Minibinder variants against RNA 2',3'-cyclic phosphodiesterase

The target was the RNA 2',3'-cyclic phosphodiesterase from Roseobacteraceae.

Target sequence: MRCFLAISLPDPVLDRLEMLAARLPVGRVPPRENLHLTLVFLGDVAEMQARDLHLALSEITHPAVEISFAGLDLFGGAKPEILHAAVRPEPGIVHLHDKVQQAARRSGLELKRTRFRPHVTLARFNRAPSGEAADRLADFLQANALADIPGFLAESFSLYRSELGHGPARHSELACYELGIA

Starting binder sequence: SLEDLFNKVINVAKELGDKEGVEKLQEEKRKSLKMAKMPEYSRKKFWVLREVRAKYEKKDGYGPYYF

Predicted complex (target, then binder):
Amino acid sequence: MRCFLAISLPDPVLDRLEMLAARLPVGRVPPRENLHLTLVFLGDVAEMQARDLHLALSEITHPAVEISFAGLDLFGGAKPEILHAAVRPEPGIVHLHDKVQQAARRSGLELKRTRFRPHVTLARFNRAPSGEAADRLADFLQANALADIPGFLAESFSLYRSELGHGPARHSELACYELGIA
Amino acid sequence: SLEDLFNKVINVAKELGDKEGVEKLQEEKRKSLKMAKMPEYSRKKFWVLREVRAKYEKKDGYGPYYF
């Protein structure tokens, strides 16, 4: 089963992100229930591996994490692939990511080495926008890139299953892990 | 705004220590902001700035970012 570890977003953040996404002229926008801050993408996980992973994640102790946003941006360099809300990579979120990633590796999962760039995906592009679509995306970002998105205190993170189909992915919470208790 | 986009690229150049690039970008910013009310100019400049930024960021070794 396809799995990932993420922090869920509170309603004030979701409300603001939906308002910004409603202005987008191009791209595939995930539904509100799919908006999240990914900590670690796990890929395909066997059920026996998921059990060992759950035990390892349950042992993590970590303070609650302040999440703050840095406006909107694009990933994909000169050919954009994703529009996102950028999350500031402050020590708290980075340390939590490292702890969670290490726990996943200790449970036997092979994870790619990537830079952690915390973000919330607001739109995906099957192809880099061109022509009028590129014009409209440029207009959108010039108007909205410094949008103020409320921060929050993350008091938990969760293990999700992601199921693909004809529509948007269906994400199911498999487990929740509390932060802030020593 | 076009000014905010210039500032993002200038900040990346500053983080990488490209002092000559910062000076060139600051001068280009001043010239471009005189033209910023023209939508066609601003749109073209947006994508030019994305190209410049991509060249700086390629030196820093970006990987896949999604899920």

All complexes described here were computed, and the binding outcomes drawn from them are predictions rather than measurements.

1. The first step combined L2T, F46V and R53K in the binder, and was expected to hurt binding greatly. In the starting design, F46 on helix 3 lay against target A138, L141 and Q142, binder R53 formed a salt bridge with target D73, and binder L2 only grazed Q142. The variant could not be placed reliably on the target, so its contacts were unknown. Valine may have been too small to replace the ring, but the three effects could not be separated. The starting design was retained.

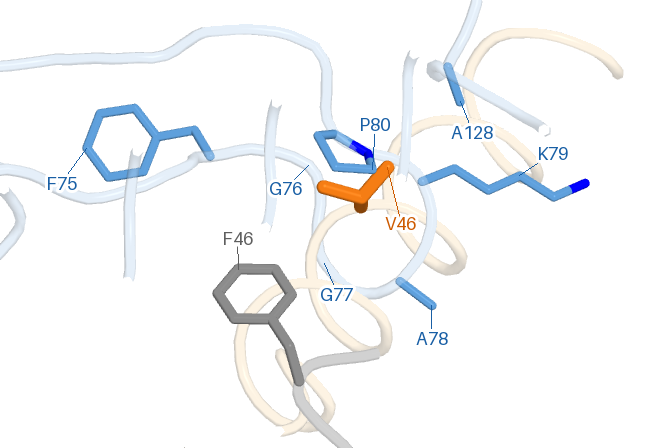
F46V, with the variant laid onto the earlier pose, showing the old side chain in gray, the new one in orange, and target residues including F75, G77, A78 and P80 in blue. Dashes in these pictures mark polar contacts in a single prediction; a bond that most other predictions lack is treated as absent in the text.

2. The replacement D60A, at the end of helix 3, was expected to help. The aspartate had formed a salt bridge with target R115, whereas the alanine hydrogen-bonded to that arginine through its backbone. Binder E15 gained a salt bridge and binder Y62 a hydrogen bond with R115, while binder E57 paired with target R117. A small, neutral residue may have left these arginines freer to meet other partners. This variant became the best design so far.

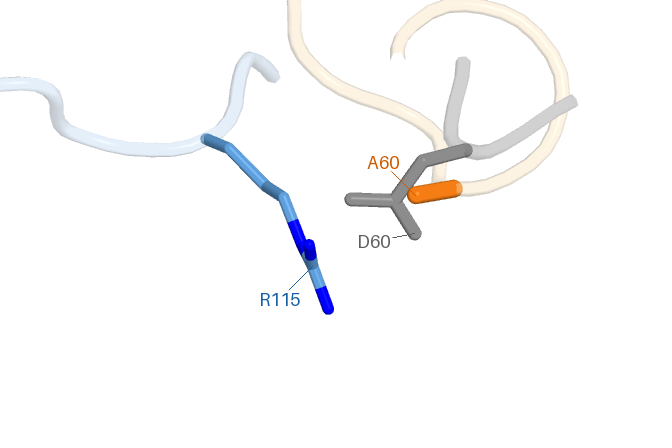
D60A beside target R115.

3. F67W, at the binder's C-terminus, was expected to make little difference. Phenylalanine had touched target R2, F4, F41, S162 and H171; tryptophan kept F41 and exchanged the others for T38. Either aromatic side chain apparently found a comparable resting place on the target's strands. F67 was kept.

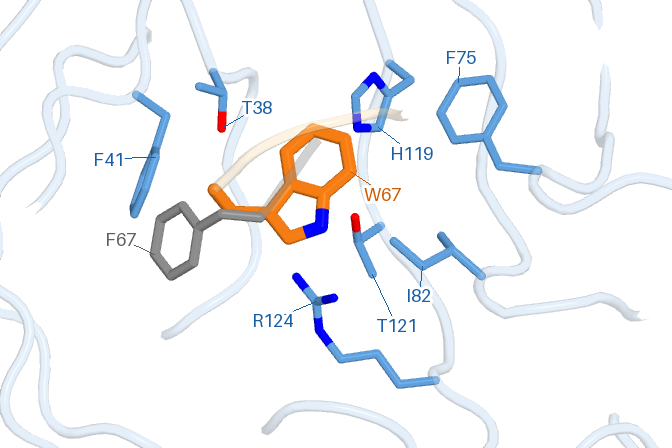
F67W among target residues including T38, F41, H119 and R124.

4. On helix 1, K8L was expected to hurt. The lysine had made a salt bridge with target D73, which the leucine hardly reached, and the backbone hydrogen bond from binder L2 to target Q142 also disappeared. A hydrocarbon side chain cannot complement a carboxylate, so the missing charge pair was a likely cause. The replacement was dropped.

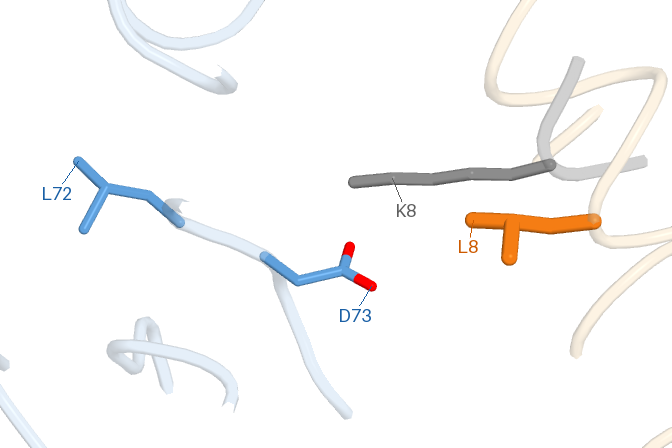
K8L next to target L72 and D73.

5. Next came R50Q on helix 3, which was expected to help a great deal. The arginine had paired with target D73, rested on L74 and hydrogen-bonded to the backbones of L74 and G77. Glutamine simply lay against target G77. In the binder's tail, Y65 picked up target H119 and F67 picked up target T38, although binder A60 lost its bond to target R115. These contacts did not readily explain so large a gain. One possibility was less crowding of positive charge, since binder K8 and R53 were also partners of D73. R50Q was carried forward with D60A.

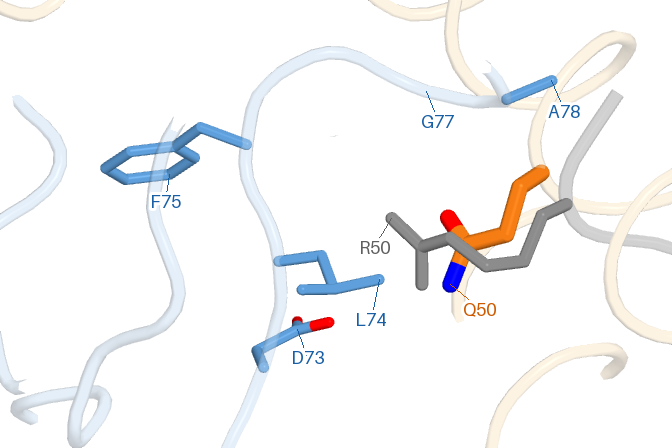
R50Q with target D73, L74, F75, G77 and A78.

6. F67H was expected neither to help nor to hurt appreciably. The phenylalanine had been lying against target R2, F4, H36, T38 and F41, while histidine only skimmed R2, F41 and R124. Elsewhere, binder A60 and Y65 gained hydrogen bonds to target R115, Y65 left target H119, and binder Y66 lost a backbone bond to target R124. The gains may have offset the losses, or the terminal ring may have contributed little, as F67W had also suggested. The best design so far kept F67.

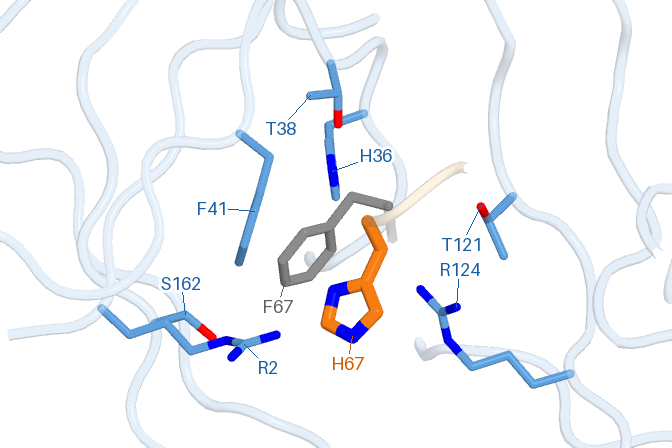
F67H near target residues including R2, H36, F41 and R124.

7. Made together, D4V, P64Y and Y65W were expected to help. On helix 1, valine kept the aspartate's contact with target L146 and added A145, a nonpolar patch suited to its branched side chain. In the tail, P64 had only brushed target K112 and T114, whereas Y64 lay on target F75 and I82 and hydrogen-bonded to E81. Binder Y65 had touched target F75, R117 and H119; W65 instead settled against T38, L39, V40, F41 and F116. Binder A60 and G63 also gained backbone bonds to target R115, though Y66 and F67 lost some earlier contacts. Broader nonpolar packing plausibly produced the improvement, but no single replacement could be credited. All three entered the best design so far.

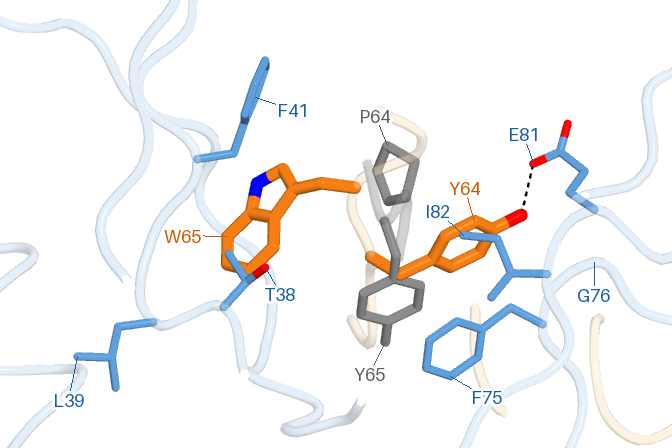
Y65W and P64Y with target residues including T38, L39, F41, F75, E81 and I82.

8. In the loop after helix 3, Y62E was expected to hurt. Tyrosine had lain along target R115 and R117 and hydrogen-bonded to R115. Glutamate made a salt bridge with R117, but binder G61 and G63 lost their backbone bonds to R115, and binder Y64 came off target I82. The ring may have held the loop in position in a way that a charge pair could not. Y62 stayed.

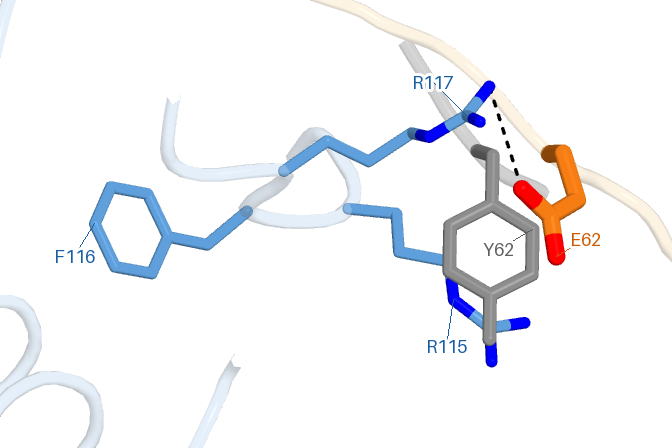
Y62E alongside target R115, F116 and R117.

9. F46Q was expected to hurt severely. The phenyl ring had sat among target L74, A138, L141 and Q142. Of these, glutamine reached only A138, touching it and hydrogen-bonding to its backbone. The binder's N-terminus also loosened, as S1 and L2 lost their bonds to target Q142 and V4 left target A145. This single replacement pointed to F46 as a hydrophobic anchor whose burial was worth more than a new polar bond. It was not carried forward.

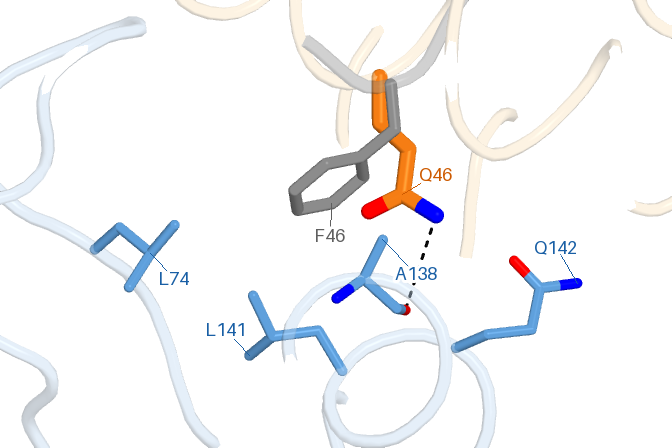
F46Q among target L74, A138, L141 and Q142.

10. With Y66D, expected binding was essentially unchanged. The tyrosine had hydrogen-bonded to target R28 and rested against E81, I82 and R124. Aspartate kept the I82 contact and formed a salt bridge with R124, but also brought its negative charge near that of E81. The new attraction may have roughly balanced the repulsion and the lost ring contacts. Y66 was retained.

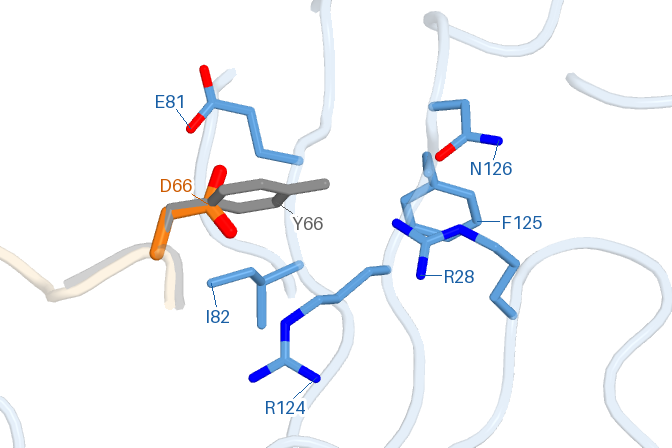
Y66D with target residues including R28, E81, I82 and R124.

11. The next step, A60E, was expected to hurt. Alanine's backbone hydrogen bond to target R115 gave way to a marginal contact, with no salt bridge. Binder G61 and G63 lost their bonds to R115 too, and binder Y64 left target I82. New hydrogen bonds from binder W65 and Y66 to target T114 and R124 apparently did not compensate. Both acidic residues tried at position 60 fared worse than alanine, suggesting that a small, uncharged side chain better suited the approach to R115. A60 remained.

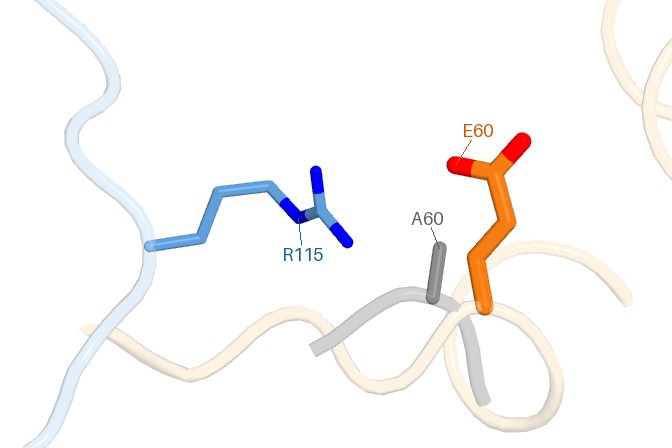
A60E beside target R115.

12. The combination of W47Y, Y64V and W65N was expected to hurt. On helix 3, W47 had covered target L74, A78, P80, A134, L137 and A138. Tyrosine preserved much of this, including a hydrogen bond to the A134 backbone, but did not reach the leucines. In the tail, V64 made no lasting contact in place of the tyrosine's hold on target F75, E81 and I82, and N65 only grazed target F41 and H119 where tryptophan had spanned a strand. Each replacement removed nonpolar surface, so any of them could have contributed. None was kept.

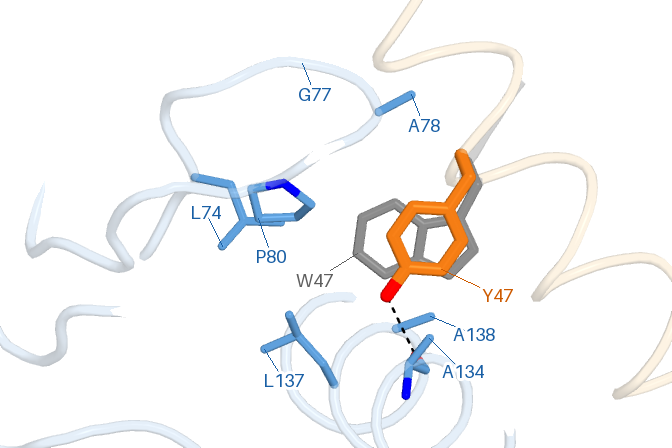
W47Y among target residues including L74, P80, A134, L137 and A138.

13. V4E, near the start of helix 1, was expected to hurt. Valine had touched both A145 and L146 of the target, while glutamate, like the original aspartate, touched only L146. This nonpolar patch seemed to prefer a hydrophobic partner to an acid. The result was consistent with D4V having contributed in step 7, although it did not prove it. V4 was kept.

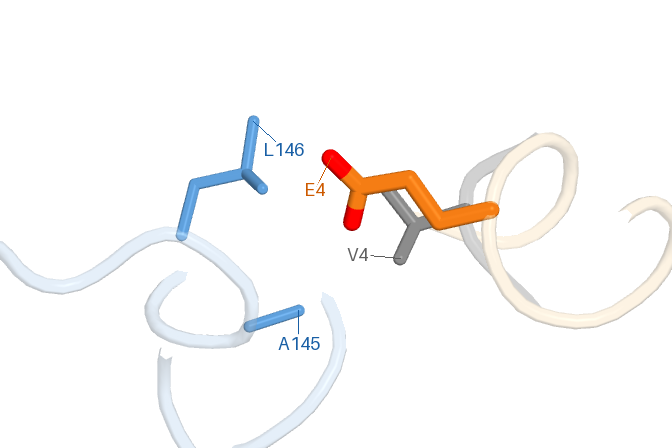
V4E next to target A145 and L146.

14. Taken together, E15R, F46A and A54K were expected to hurt badly. Beforehand, binder E15 had paired with target R115, F46 had filled the site between target L74, A138, L141 and Q142, and A54 had lightly touched target G77. No dependable binding arrangement emerged for the variant. Removal of the F46 ring was a likely contributor given step 9, but reversing the charge opposite R115 or adding a long lysine near G77 might also have mattered. The best design so far was unchanged.

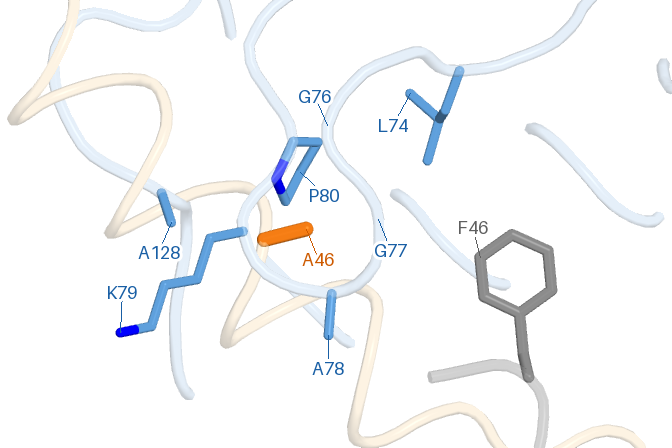
F46A, with the variant laid onto the earlier pose, shown with target residues including L74, G77, A78 and P80.

15. E57S, Y62E and Y64G, introduced as a set, were expected to hurt greatly. Serine gave up the salt bridge from E57 to target R117 and found no stable partner. E62 replaced the tyrosine's ring contacts with salt bridges to target R115 and R117, while still lying against R115. G64 lost the contacts with target F75, E81 and I82 and merely brushed T114. Backbone bonds from binder A60 and G61 to R115 also went. Y62E alone had been less damaging, so one or both of the other replacements probably added to the cost. The set was discarded.

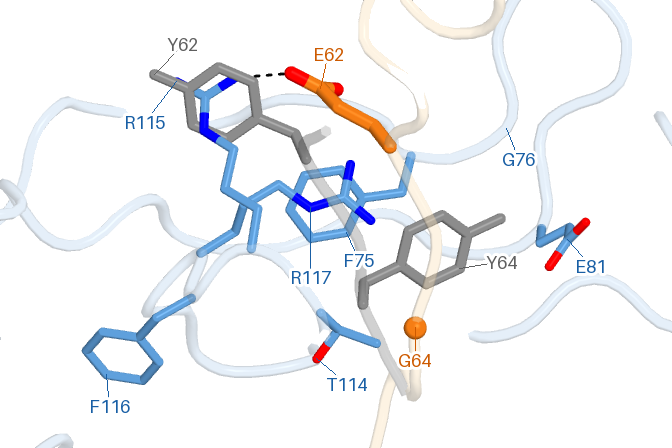
Y62E and Y64G with target residues including F75, E81, R115 and R117.

16. Y62K was expected to hurt. Where the tyrosine had lain closely along target R115 and R117, lysine scarcely met either. Binder E15 and G61 lost their interactions with R115, and binder Y64 lost its hydrogen bond to target E81. Repulsion from the arginines may have played a part, but glutamate had also been unfavorable here, so loss of the tyrosine's packing and hydrogen bond better fitted both results. Y62 was retained.

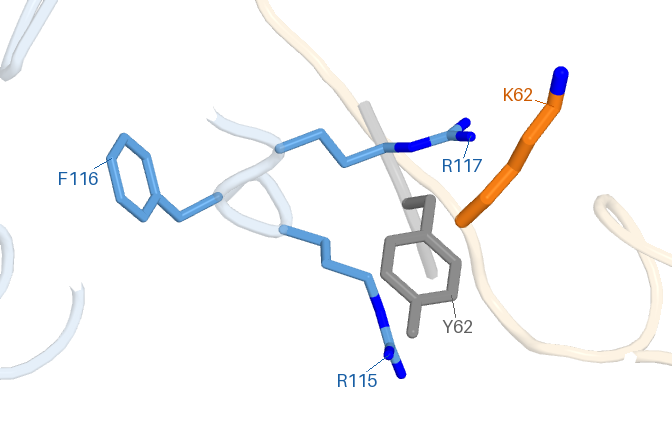
Y62K alongside target R115, F116 and R117.

The best design overall came from step 7. It carried D4V, R50Q, D60A, P64Y and Y65W, had a confidently modeled interface, and was predicted to bind far better than the starting design.

Final binder sequence: SLEVLFNKVINVAKELGDKEGVEKLQEEKRKSLKMAKMPEYSRKKFWVLQEVRAKYEKKAGYGYWYF

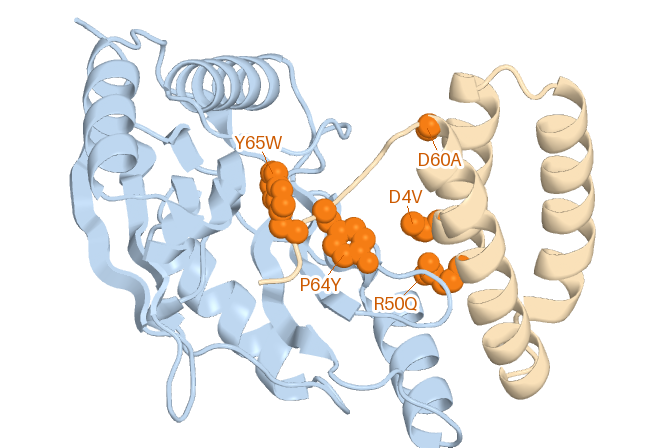
The whole final complex, with the target in pale blue, the binder in pale orange and the side chains that differ from the start as orange spheres.

The predictions favored an aromatic anchor on helix 3, with binder F46 against target L74, A138, L141 and Q142; every variant lacking it fared far worse. Neighboring W47 covered the adjacent nonpolar surface, though it was never tested alone. Further along the helix, glutamine was strongly preferred to arginine at position 50. On helix 1, the favored residues were a nonpolar V4 facing target A145 and L146 and a positive K8 facing target D73.

Around target R115 and R117, the predictions favored a small, neutral A60 and a tyrosine at binder position 62, with the loop backbone supplying hydrogen bonds and binder E15 and E57 supplying salt bridges. Large aromatics at binder positions 64 and 65 appeared to suit the surface around target F75, I82, F41 and F116, although that evidence came only from combined replacements. Binder positions 66 and 67 tolerated the alternatives tried. The changes to avoid, as modeled, were removal of the F46 ring, an acid at position 4 or 60, loss of the charge at 8, and either charge in place of Y62, even where it created a salt bridge.